A nanobody against a bdelloid rotifer NAD(P)(+)-arginine ADP-ribosyltransferase

The surface covered by this nanobody combined a strand, an adjoining loop and parts of nearby helices, with hydrophobic side chains lying close to arginines. The target was an NAD(P)(+)-arginine ADP-ribosyltransferase from Bdelloidea, possibly a single domain of it.

Target: MNEFDEAIEKLDIDNELQSLAMELEREGLKLGKRTEAEILINELHTLRGATPDKMGQGCLRLYSMQTFLYPQLNQFLREGDRTKIETYKPFVRLLCYYFNHPASIEVHSMEVYRGMNLSLSMINAYRKATESGISFRWAGFSSTSKNREFAEDFNTNTFFIMQLKKIYSRDKKAIDISIYSEFPEEEEVLLKPGVEFTVEKVKYDDRKKKHYIYLNVYI

Starting nanobody: QVQLQESGGGLVQPGGSLRLSCAASGSPVSTLNNGWYRQAPGKQREQVATIGRGGSIYYADSVKGRFTISRDNAKNTVYLQMNSLKPEDTAVYYCNALEYLDDDVFEESWGQGTQVTVSS

Co-folded model of the target and the binder:
């Protein structure tokens, strides 16, 4: 029995999903996004009594939807918001466990991309990191793309070129979620919270006015 | 880079108490997410307690009510007060620190560990 199936059997999933639904309703009201909250809550209801496979797929679909959910989850992971820890932690746990579920679409060693706007101080921190060899981690989930053309088309000041390097571990840290996305052409690869990376080099393209940051990411 | 040094481990009888200390240098503990983890022989390292830079605290169910994490900013030290110790608490205890570069990116540092043995 895998970790995800064990988590489902040991958790009071129906009560945890109900708690999440109540929090999503509250957050939807607070954010002025009641329609998004209703969509999320309806999708949560389809997971009641679901098989482990459908539960995991449903969690990925909920995360990937263009709603306030994924920003809220990642904010929780970054800040550890005490008021939401009992509500969001179980859902984040299920997502992370599903990375290791046999039905998840594992990503092997390959190159993925992400555009971001970074402050000058953060760009300099990446440049300094090339000299030290220090490893870093992302606190939240990281959305990346296999499609360089799509990812680079955004008008951002920084572009990450990430070499995913499979290391020895039972823990899958990258999965392909494109089939759950509203925009499959993005070819989205989701990276797990806490995935480790090092900075290989930082380049500046003066014509494009863009920083290119090359990472090794250990999946 | 943050450096961490644990102390306070040892041998104790069931029902006894220990206080673990994790002295930090390189950054103020008030700016770090700090945690205590433990690893028993042949088992995976597990989270025991954490204290975030915003003051939020988490305990694993197995230790809730018995263990208390705290932080002394003046001494730059994180503590784990362990009461009502059980043989199942026997493990090497590690402290860690997450130092954030921005809201999302952090560097993780670990101490070398301190042995806690609860003899039955």
């Amino acid at each position: 029995m895998n970790e995800f199936d064990e988590a489902i059997e040991k958790l009071d999933i129906d009560n945890e999903l109900q708690s999440l639904a109540m929090e999503l309703e509250r957050e939807g009201l607070k954010l002025g996004k009641r329609t998004e909250a209703e969509i999320l809550i309806n999708e949560l209801h389809t997971l009641r009594g679901a098989t482990p496979d459908k539960m995991g797929q449903g969690c990925l679909r909920l995360y990937s939807m263009q709603t306030f959910l994924y920003p809220q989850l990642n904010q929780f992971l970054r800040e550890g918001d005490r008021t939401k820890i009992e509500t969001y932690k179980p859902f984040v746990r299920l997502l992370c466990y599903y990375f290791n579920h046999p039905a998840s679409i594992e990503v092997h060693s390959m190159e993925v991309y992400r555009g971001m706007n970074l402050s000058l101080s953060m760009i300099n921190a990446y440049r300094k990191a090339t000299e030290s060899g220090i490893s870093f981690r992302w606190a939240g989930f990281s959305s990346t793309s296999k499609n360089r053309e799509f990812a680079e088309d955004f008008n951002t000041n920084t572009f990450f070129i990430m070499q995913l390097k499979k290391i020895y571990s039972r823990d899958k840290k990258a999965i392909d979620i494109s089939i759950y996305s509203e925009f499959p052409e993005e070819e989205e690869v989701l990276l797990k919270p806490g995935v480790e990376f090092t900075v290989e080099k930082v380049k500046y393209d003066d014509r494009k006015k863009k920083h290119y940051i090359y990472l090794n990411v250990y999946i | 880079q943050v450096q961490l040094q644990e102390s306070g481990g040892g041998l104790v009888q069931p029902g006894g108490s220990l206080r673990l200390s994790c002295a930090a240098s390189g950054s103020p503990v008030s700016t770090l997410n700090n945690g205590w983890y433990r690893q028993a022989p042949g088992k995976q390292r597990e989270q025991v307690a954490t204290i975030g830079r915003g003051g939020s605290i988490y305990y694993a169910d197995s230790v809730k009510g018995r263990f208390t994490i705290s932080r002394d900013n003046a001494k730059n030290t994180v503590y784990l007060q362990m009461n009502s110790l059980k043989p199942e608490d026997t493990a090497v205890y590690y402290c860690n620190a997450l130092e954030y570069l921005d809201d999302d990116v952090f560097e993780e540092s670990w101490g070398q560990g301190t042995q806690v043995t609860v003899s039955s």

Numbering runs sequentially along each chain and follows no antibody scheme. Initially, the binder's CDR3 lay along target residues Ile134 to Gly140 and reached Arg78, Met122 and Phe197, while CDR2 met Arg82 and Ile85. All structures and binding outcomes here were computed, and none was measured. Each variant was made from, and compared with, the best design so far, called the parent.

1. Y100M/L101F, in CDR3, ranked far worse. Binder Tyr100 had grazed target Arg78 and Ala139, and Leu101 had rested against target Phe136. The variant could not be placed reliably on the target, so its new contacts were unknown. A rigid phenyl ring may have fitted less well than leucine, or the tyrosine ring may have supported the loop.

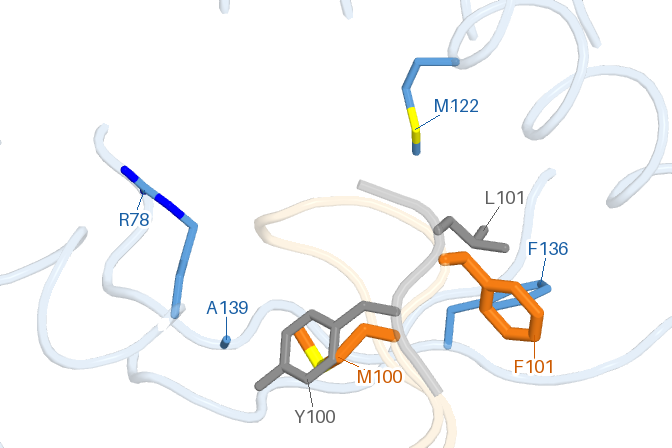
L101F and Y100M near target Arg78, Met122, Phe136 and Ala139, with old side chains gray, new ones orange and target residues blue. The close-ups each come from a single predicted structure, whose polar contacts are dashed; only those that persist from model to model count as bonds in the text.

2. S56D/F106Y was predicted to bind far better and became the parent. In CDR2, Asp56 lay against target Arg82, as serine had. In CDR3, Tyr106 kept phenylalanine's backbone hydrogen bond with target Arg137 and its packing against Arg137, Trp138 and Ala139. An acid suits an arginine neighbor, and tyrosine adds a hydroxyl while preserving the ring, but the unchanged contacts did not explain the gain.

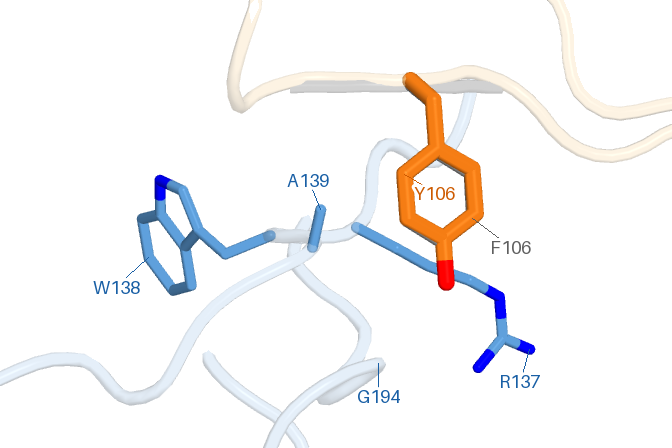
F106Y beside target Arg137, Trp138, Ala139 and Gly194.

3. Y58H/Y106W ranked far worse, with no dependable binding arrangement. In the parent, CDR2 Tyr58 only brushed target Arg82, whereas Tyr106 lay along target Arg137 to Ala139. Tryptophan may have been too bulky there, although the histidine could also have contributed.

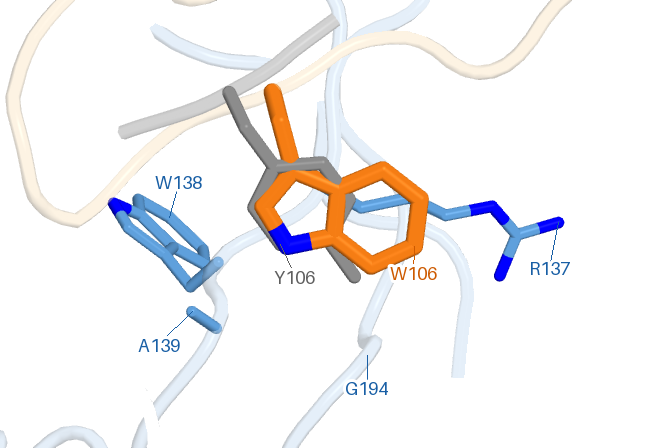
Y106W beside target Arg137, Trp138, Ala139 and Gly194.

4. D56N/D103M was predicted to be strongly deleterious, and the complex became uncertain. The edits removed binder acids near target arginines: Asp56 against Arg82, and CDR3 Asp103 at the fringe of Arg78. Losing both charges may have weakened attraction to this surface.

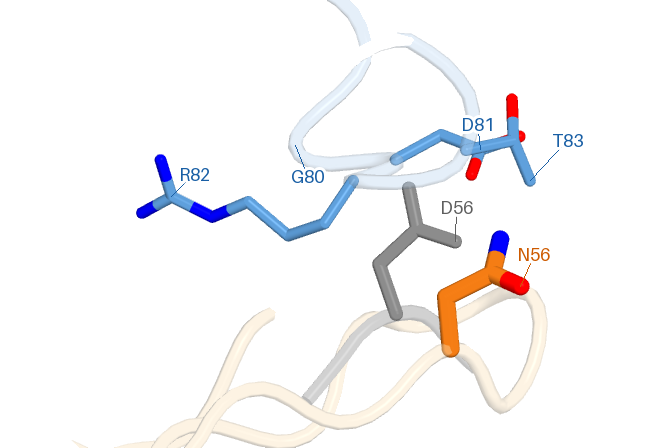
D56N near target Gly80, Asp81, Arg82 and Thr83.

5. Y58E/Y106E was predicted to bind far worse. Glutamates replaced the binder rings near target Arg82 and Arg137, and no credible complex emerged. Nearby arginines were apparently not enough to favor acids, perhaps because glutamate cannot reproduce the broad packing face of Tyr106.

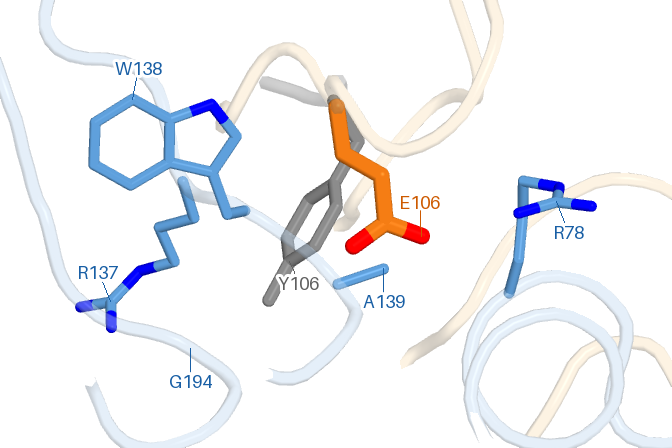
Y106E near target Arg78, Arg137, Trp138, Ala139 and Gly194.

6. Y100V/D104M, in CDR3, ranked far worse and could not be positioned reliably. Binder Tyr100 had only skimmed target Ala139. Asp104, however, had formed a salt bridge with target Arg78, lain against Trp138 and hydrogen-bonded to the backbone of Ala139 and Gly140. Methionine keeps a backbone for bonding, but its side chain is a poor substitute for a short polar one.

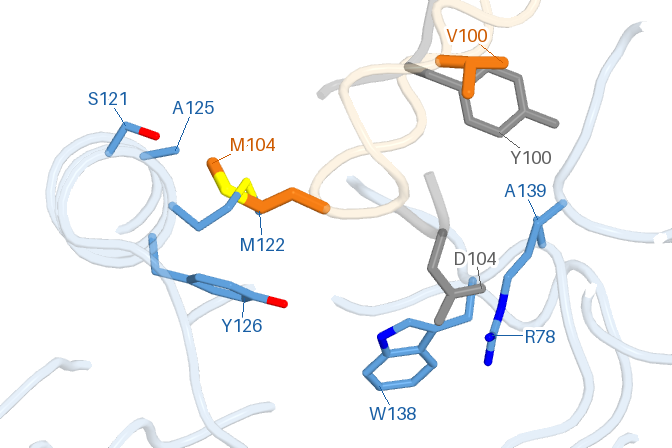
D104M and Y100V, laid onto the parent's pose, near target Arg78, Met122, Trp138 and Ala139.

7. G54N/Y100R was predicted to be strongly deleterious, leaving the binding geometry unresolved. CDR2 Gly54 had no lasting target contact, and Tyr100 had little. The new arginine may have been repelled by target Arg78. Alternatively, since every variant lacking Tyr100 fared badly, its ring may have helped shape CDR3.

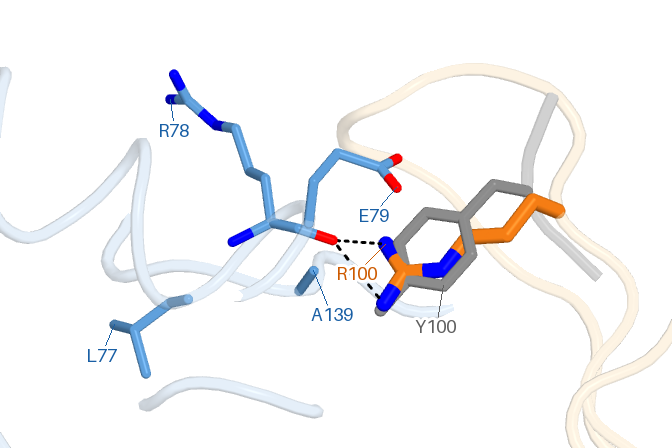
Y100R near target Leu77, Arg78, Glu79 and Ala139.

8. G52S/D104I ranked far worse, with no trustworthy placement. CDR2 Gly52 had made no consistent target contact, though serine could have altered its loop. Isoleucine at binder position 104 put a branched hydrocarbon where aspartate had met target Arg78 and the Ala139-Gly140 backbone, a likely chemical mismatch.

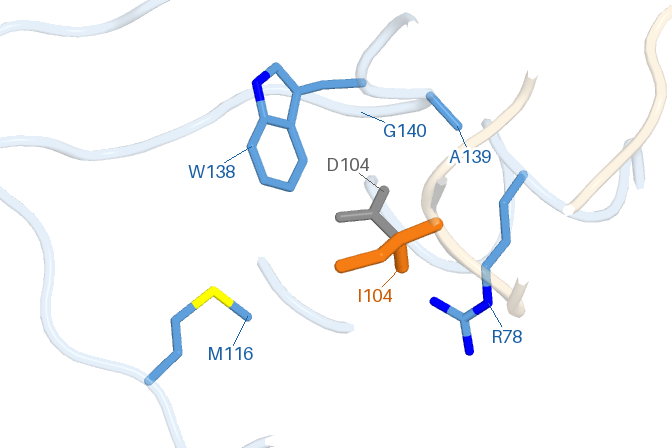
D104I near target Arg78, Trp138, Ala139 and Gly140.

9. D103R/Y106S, in CDR3, was predicted to bind far worse, and its contacts could not be established. One edit reversed a charge close to target Arg78, and the other removed the ring lying along target Arg137 to Ala139. Repulsion and lost packing were both plausible causes.

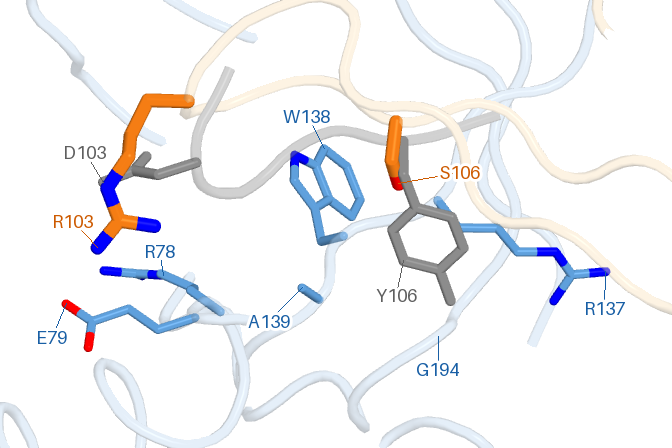
D103R and Y106S, laid onto the parent's pose, near target Arg78, Glu79, Arg137, Trp138 and Ala139.

10. L101I/D104N was predicted to be neutral, so the parent stayed. Binder Ile101 met target Met122 and Phe136, as leucine had. Asn104 lost the Arg78 salt bridge and the Trp138 contact, but still touched Arg78 and hydrogen-bonded to the target backbone at Ala139 and Gly140. Binder Asp103 now formed a salt bridge with Arg78, suggesting that a neighboring acid could compensate.

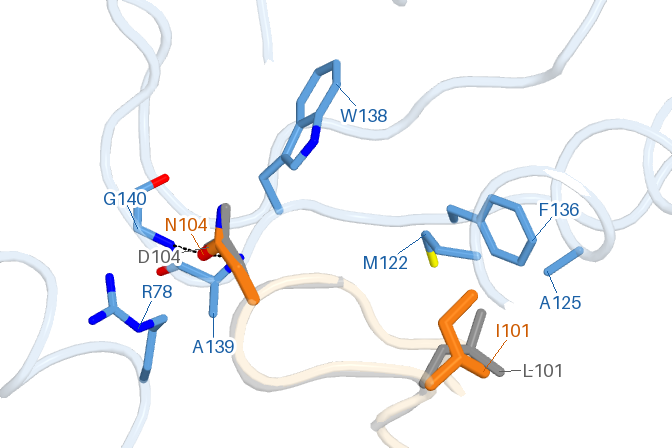
D104N and L101I near target Arg78, Met122, Phe136, Ala139 and Gly140.

11. Y58W/D104M ranked worse. Binder Trp58 grazed target Lys89, where tyrosine had grazed Arg82. Met104 retained contact with target Arg78 and the backbone-to-backbone bond with Ala139, but lost the salt bridge, the Trp138 contact and the other hydrogen bonds to Ala139 and Gly140. The contrast with asparagine suggested that polarity mattered here.

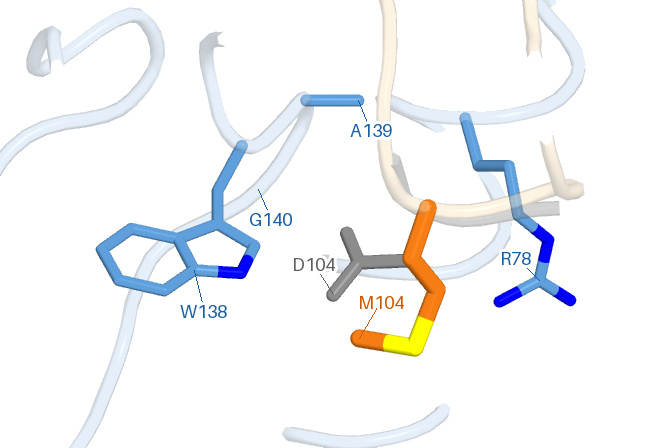
D104M near target Arg78, Trp138, Ala139 and Gly140.

12. D56Q/D103Q was predicted to be deleterious. Binder Gln56 still lay against target Arg82, Gln103 made glancing contact with target Arg78, Glu79 and Ala139, and binder Asp104 lost touch with Trp138. As in variant 4, removing both acids may have reduced electrostatic attraction.

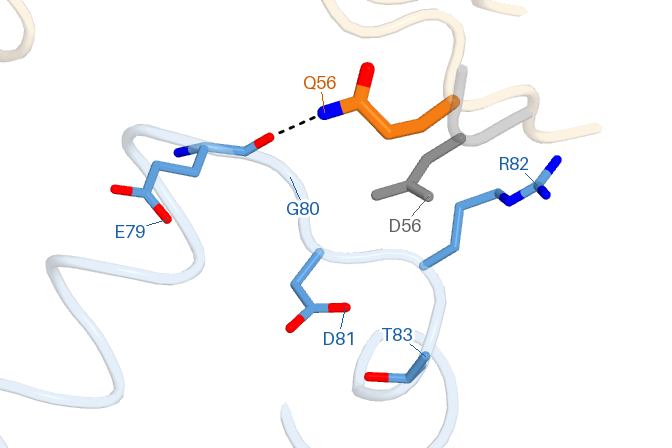
D56Q near target Glu79, Gly80, Asp81, Arg82 and Thr83.

13. V105W/E108Y, in CDR3, ranked far worse and yielded no convincing complex. Binder Val105 had nestled against target Met122 and Phe136, and Glu108 had formed a salt bridge with target Arg137. Tryptophan may have crowded the hydrophobic patch, while tyrosine could not supply the charge.

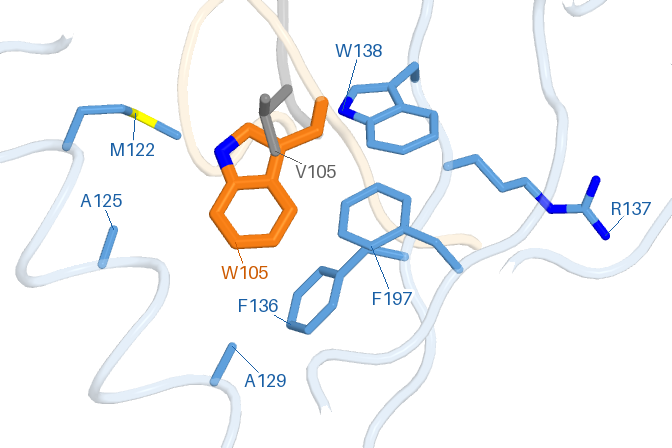
V105W near target Met122, Ala125, Phe136, Trp138 and Phe197.

14. G54N/V105Q was predicted to bind far worse, again without a reliable placement. Binder Gly54 had stood clear of the target, so the likelier cause was replacing compact, nonpolar Val105 with a longer amide against target Met122 and Phe136.

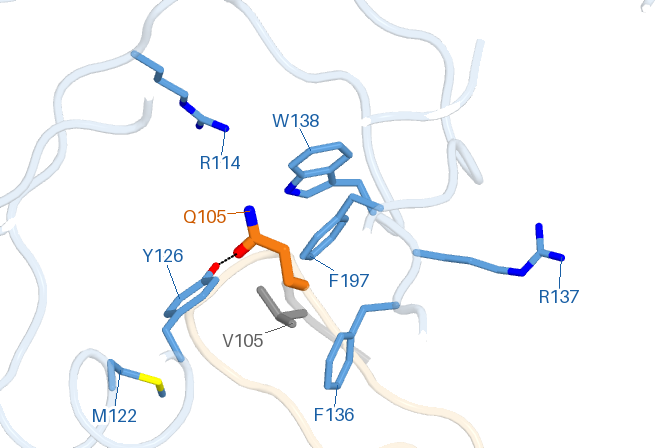
V105Q near target Met122, Tyr126, Phe136, Trp138 and Phe197.

15. D56N/L98H ranked about the same, and the parent was kept. Binder Asn56 touched target Asp81 instead of Arg82, while CDR3 position 98 had no persistent contact with either side chain. Binder Glu108 gained packing against target Arg137, and Asp104 lost it against Trp138. The charge at 56 thus seemed dispensable here, pointing to D103M, or the combined edits, as the problem in variant 4.

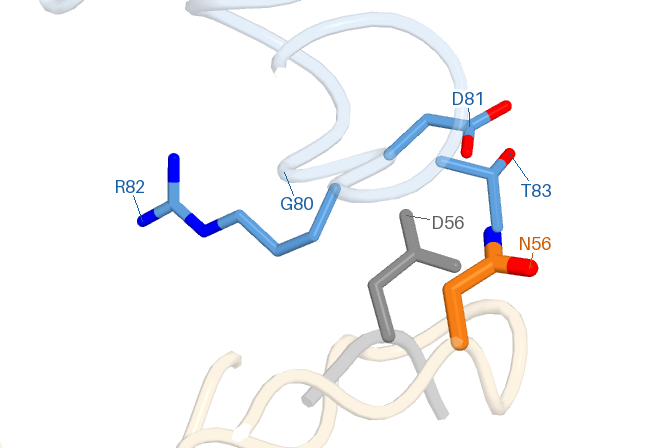
D56N near target Gly80, Asp81, Arg82 and Thr83.

16. G54N/D102N was predicted to be beneficial and became the parent. Unlike glycine, binder Asn54 lightly touched target Glu79, Gly80 and Asp81. CDR3 Asn102 lay against target Met122, as aspartate had, and Asp104 lost its Trp138 contact. A neutral amide may be easier than a charge to hold beside methionine, but neither edit was tested alone. The result also suggested that G54N was not the main problem in variants 7 and 14.

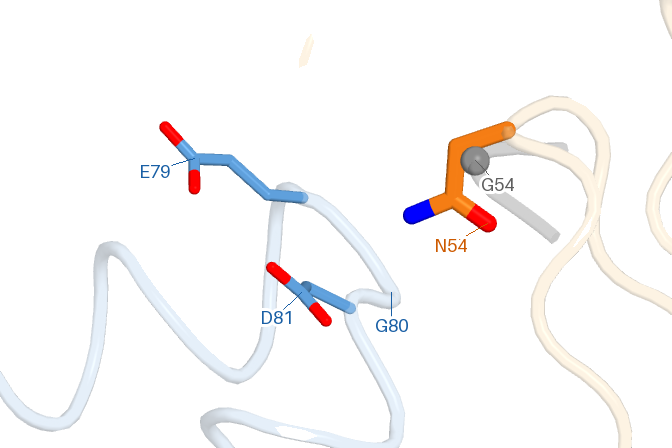
G54N near target Glu79, Gly80 and Asp81.

17. N54G/E107I ranked better and was carried forward. Restoring binder Gly54 gave up the light contacts with target Glu79 to Asp81. In CDR3, Ile107 lay against target Ile134 and Phe136, just as glutamate had. The gain plausibly came from matching hydrophobic partners with a hydrophobic side chain, although the reversion could have contributed.

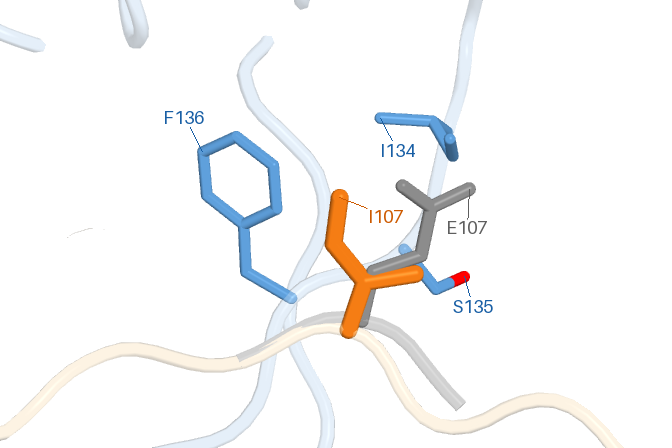
E107I beside target Ile134, Ser135 and Phe136.

Variant 17 was the best design overall. It carried S56D/D102N/F106Y/E107I, ranked far better than the starting nanobody and had a confidently predicted interface.

Final nanobody: QVQLQESGGGLVQPGGSLRLSCAASGSPVSTLNNGWYRQAPGKQREQVATIGRGGDIYYADSVKGRFTISRDNAKNTVYLQMNSLKPEDTAVYYCNALEYLNDDVYIESWGQGTQVTVSS

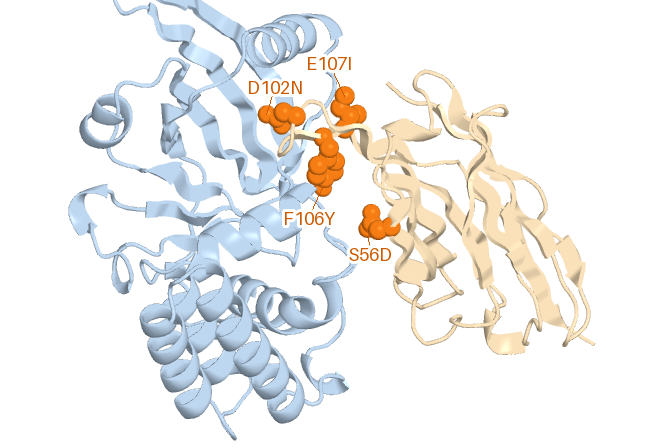
The whole final complex, with the target pale blue, the binder pale orange and side chains that differ from the start as orange spheres.

The predictions favored an interface carried by CDR3, with backbone hydrogen bonds from binder position 106 to target Arg137 and from 104 to Ala139. Against the hydrophobic surface of target Ile134, Phe136 and Met122, they favored aliphatic side chains: leucine or isoleucine at binder position 101, valine at 105 and isoleucine at 107, with neutral asparagine at 102. Position 106 suited tyrosine, and 104 a short polar residue, with an acid at 104 or 103 to meet target Arg78. Binder Glu108 paired with Arg137.

CDR2 added polar support in the final model: Asp56 formed a salt bridge with target Arg82, Thr50 hydrogen-bonded to the same arginine, and Tyr58 hydrogen-bonded to target Lys89. Framework Gln1 and Gln47 touched target Ile134 and Glu3, respectively.

Because edits always came in pairs, these preferences remain inferences. The predictions argued against large rings at binder positions 101 and 105, glutamine at 105, hydrophobic residues at 104, positive charge near target Arg78, and replacing Asp103 or the tyrosines at 58, 100 and 106.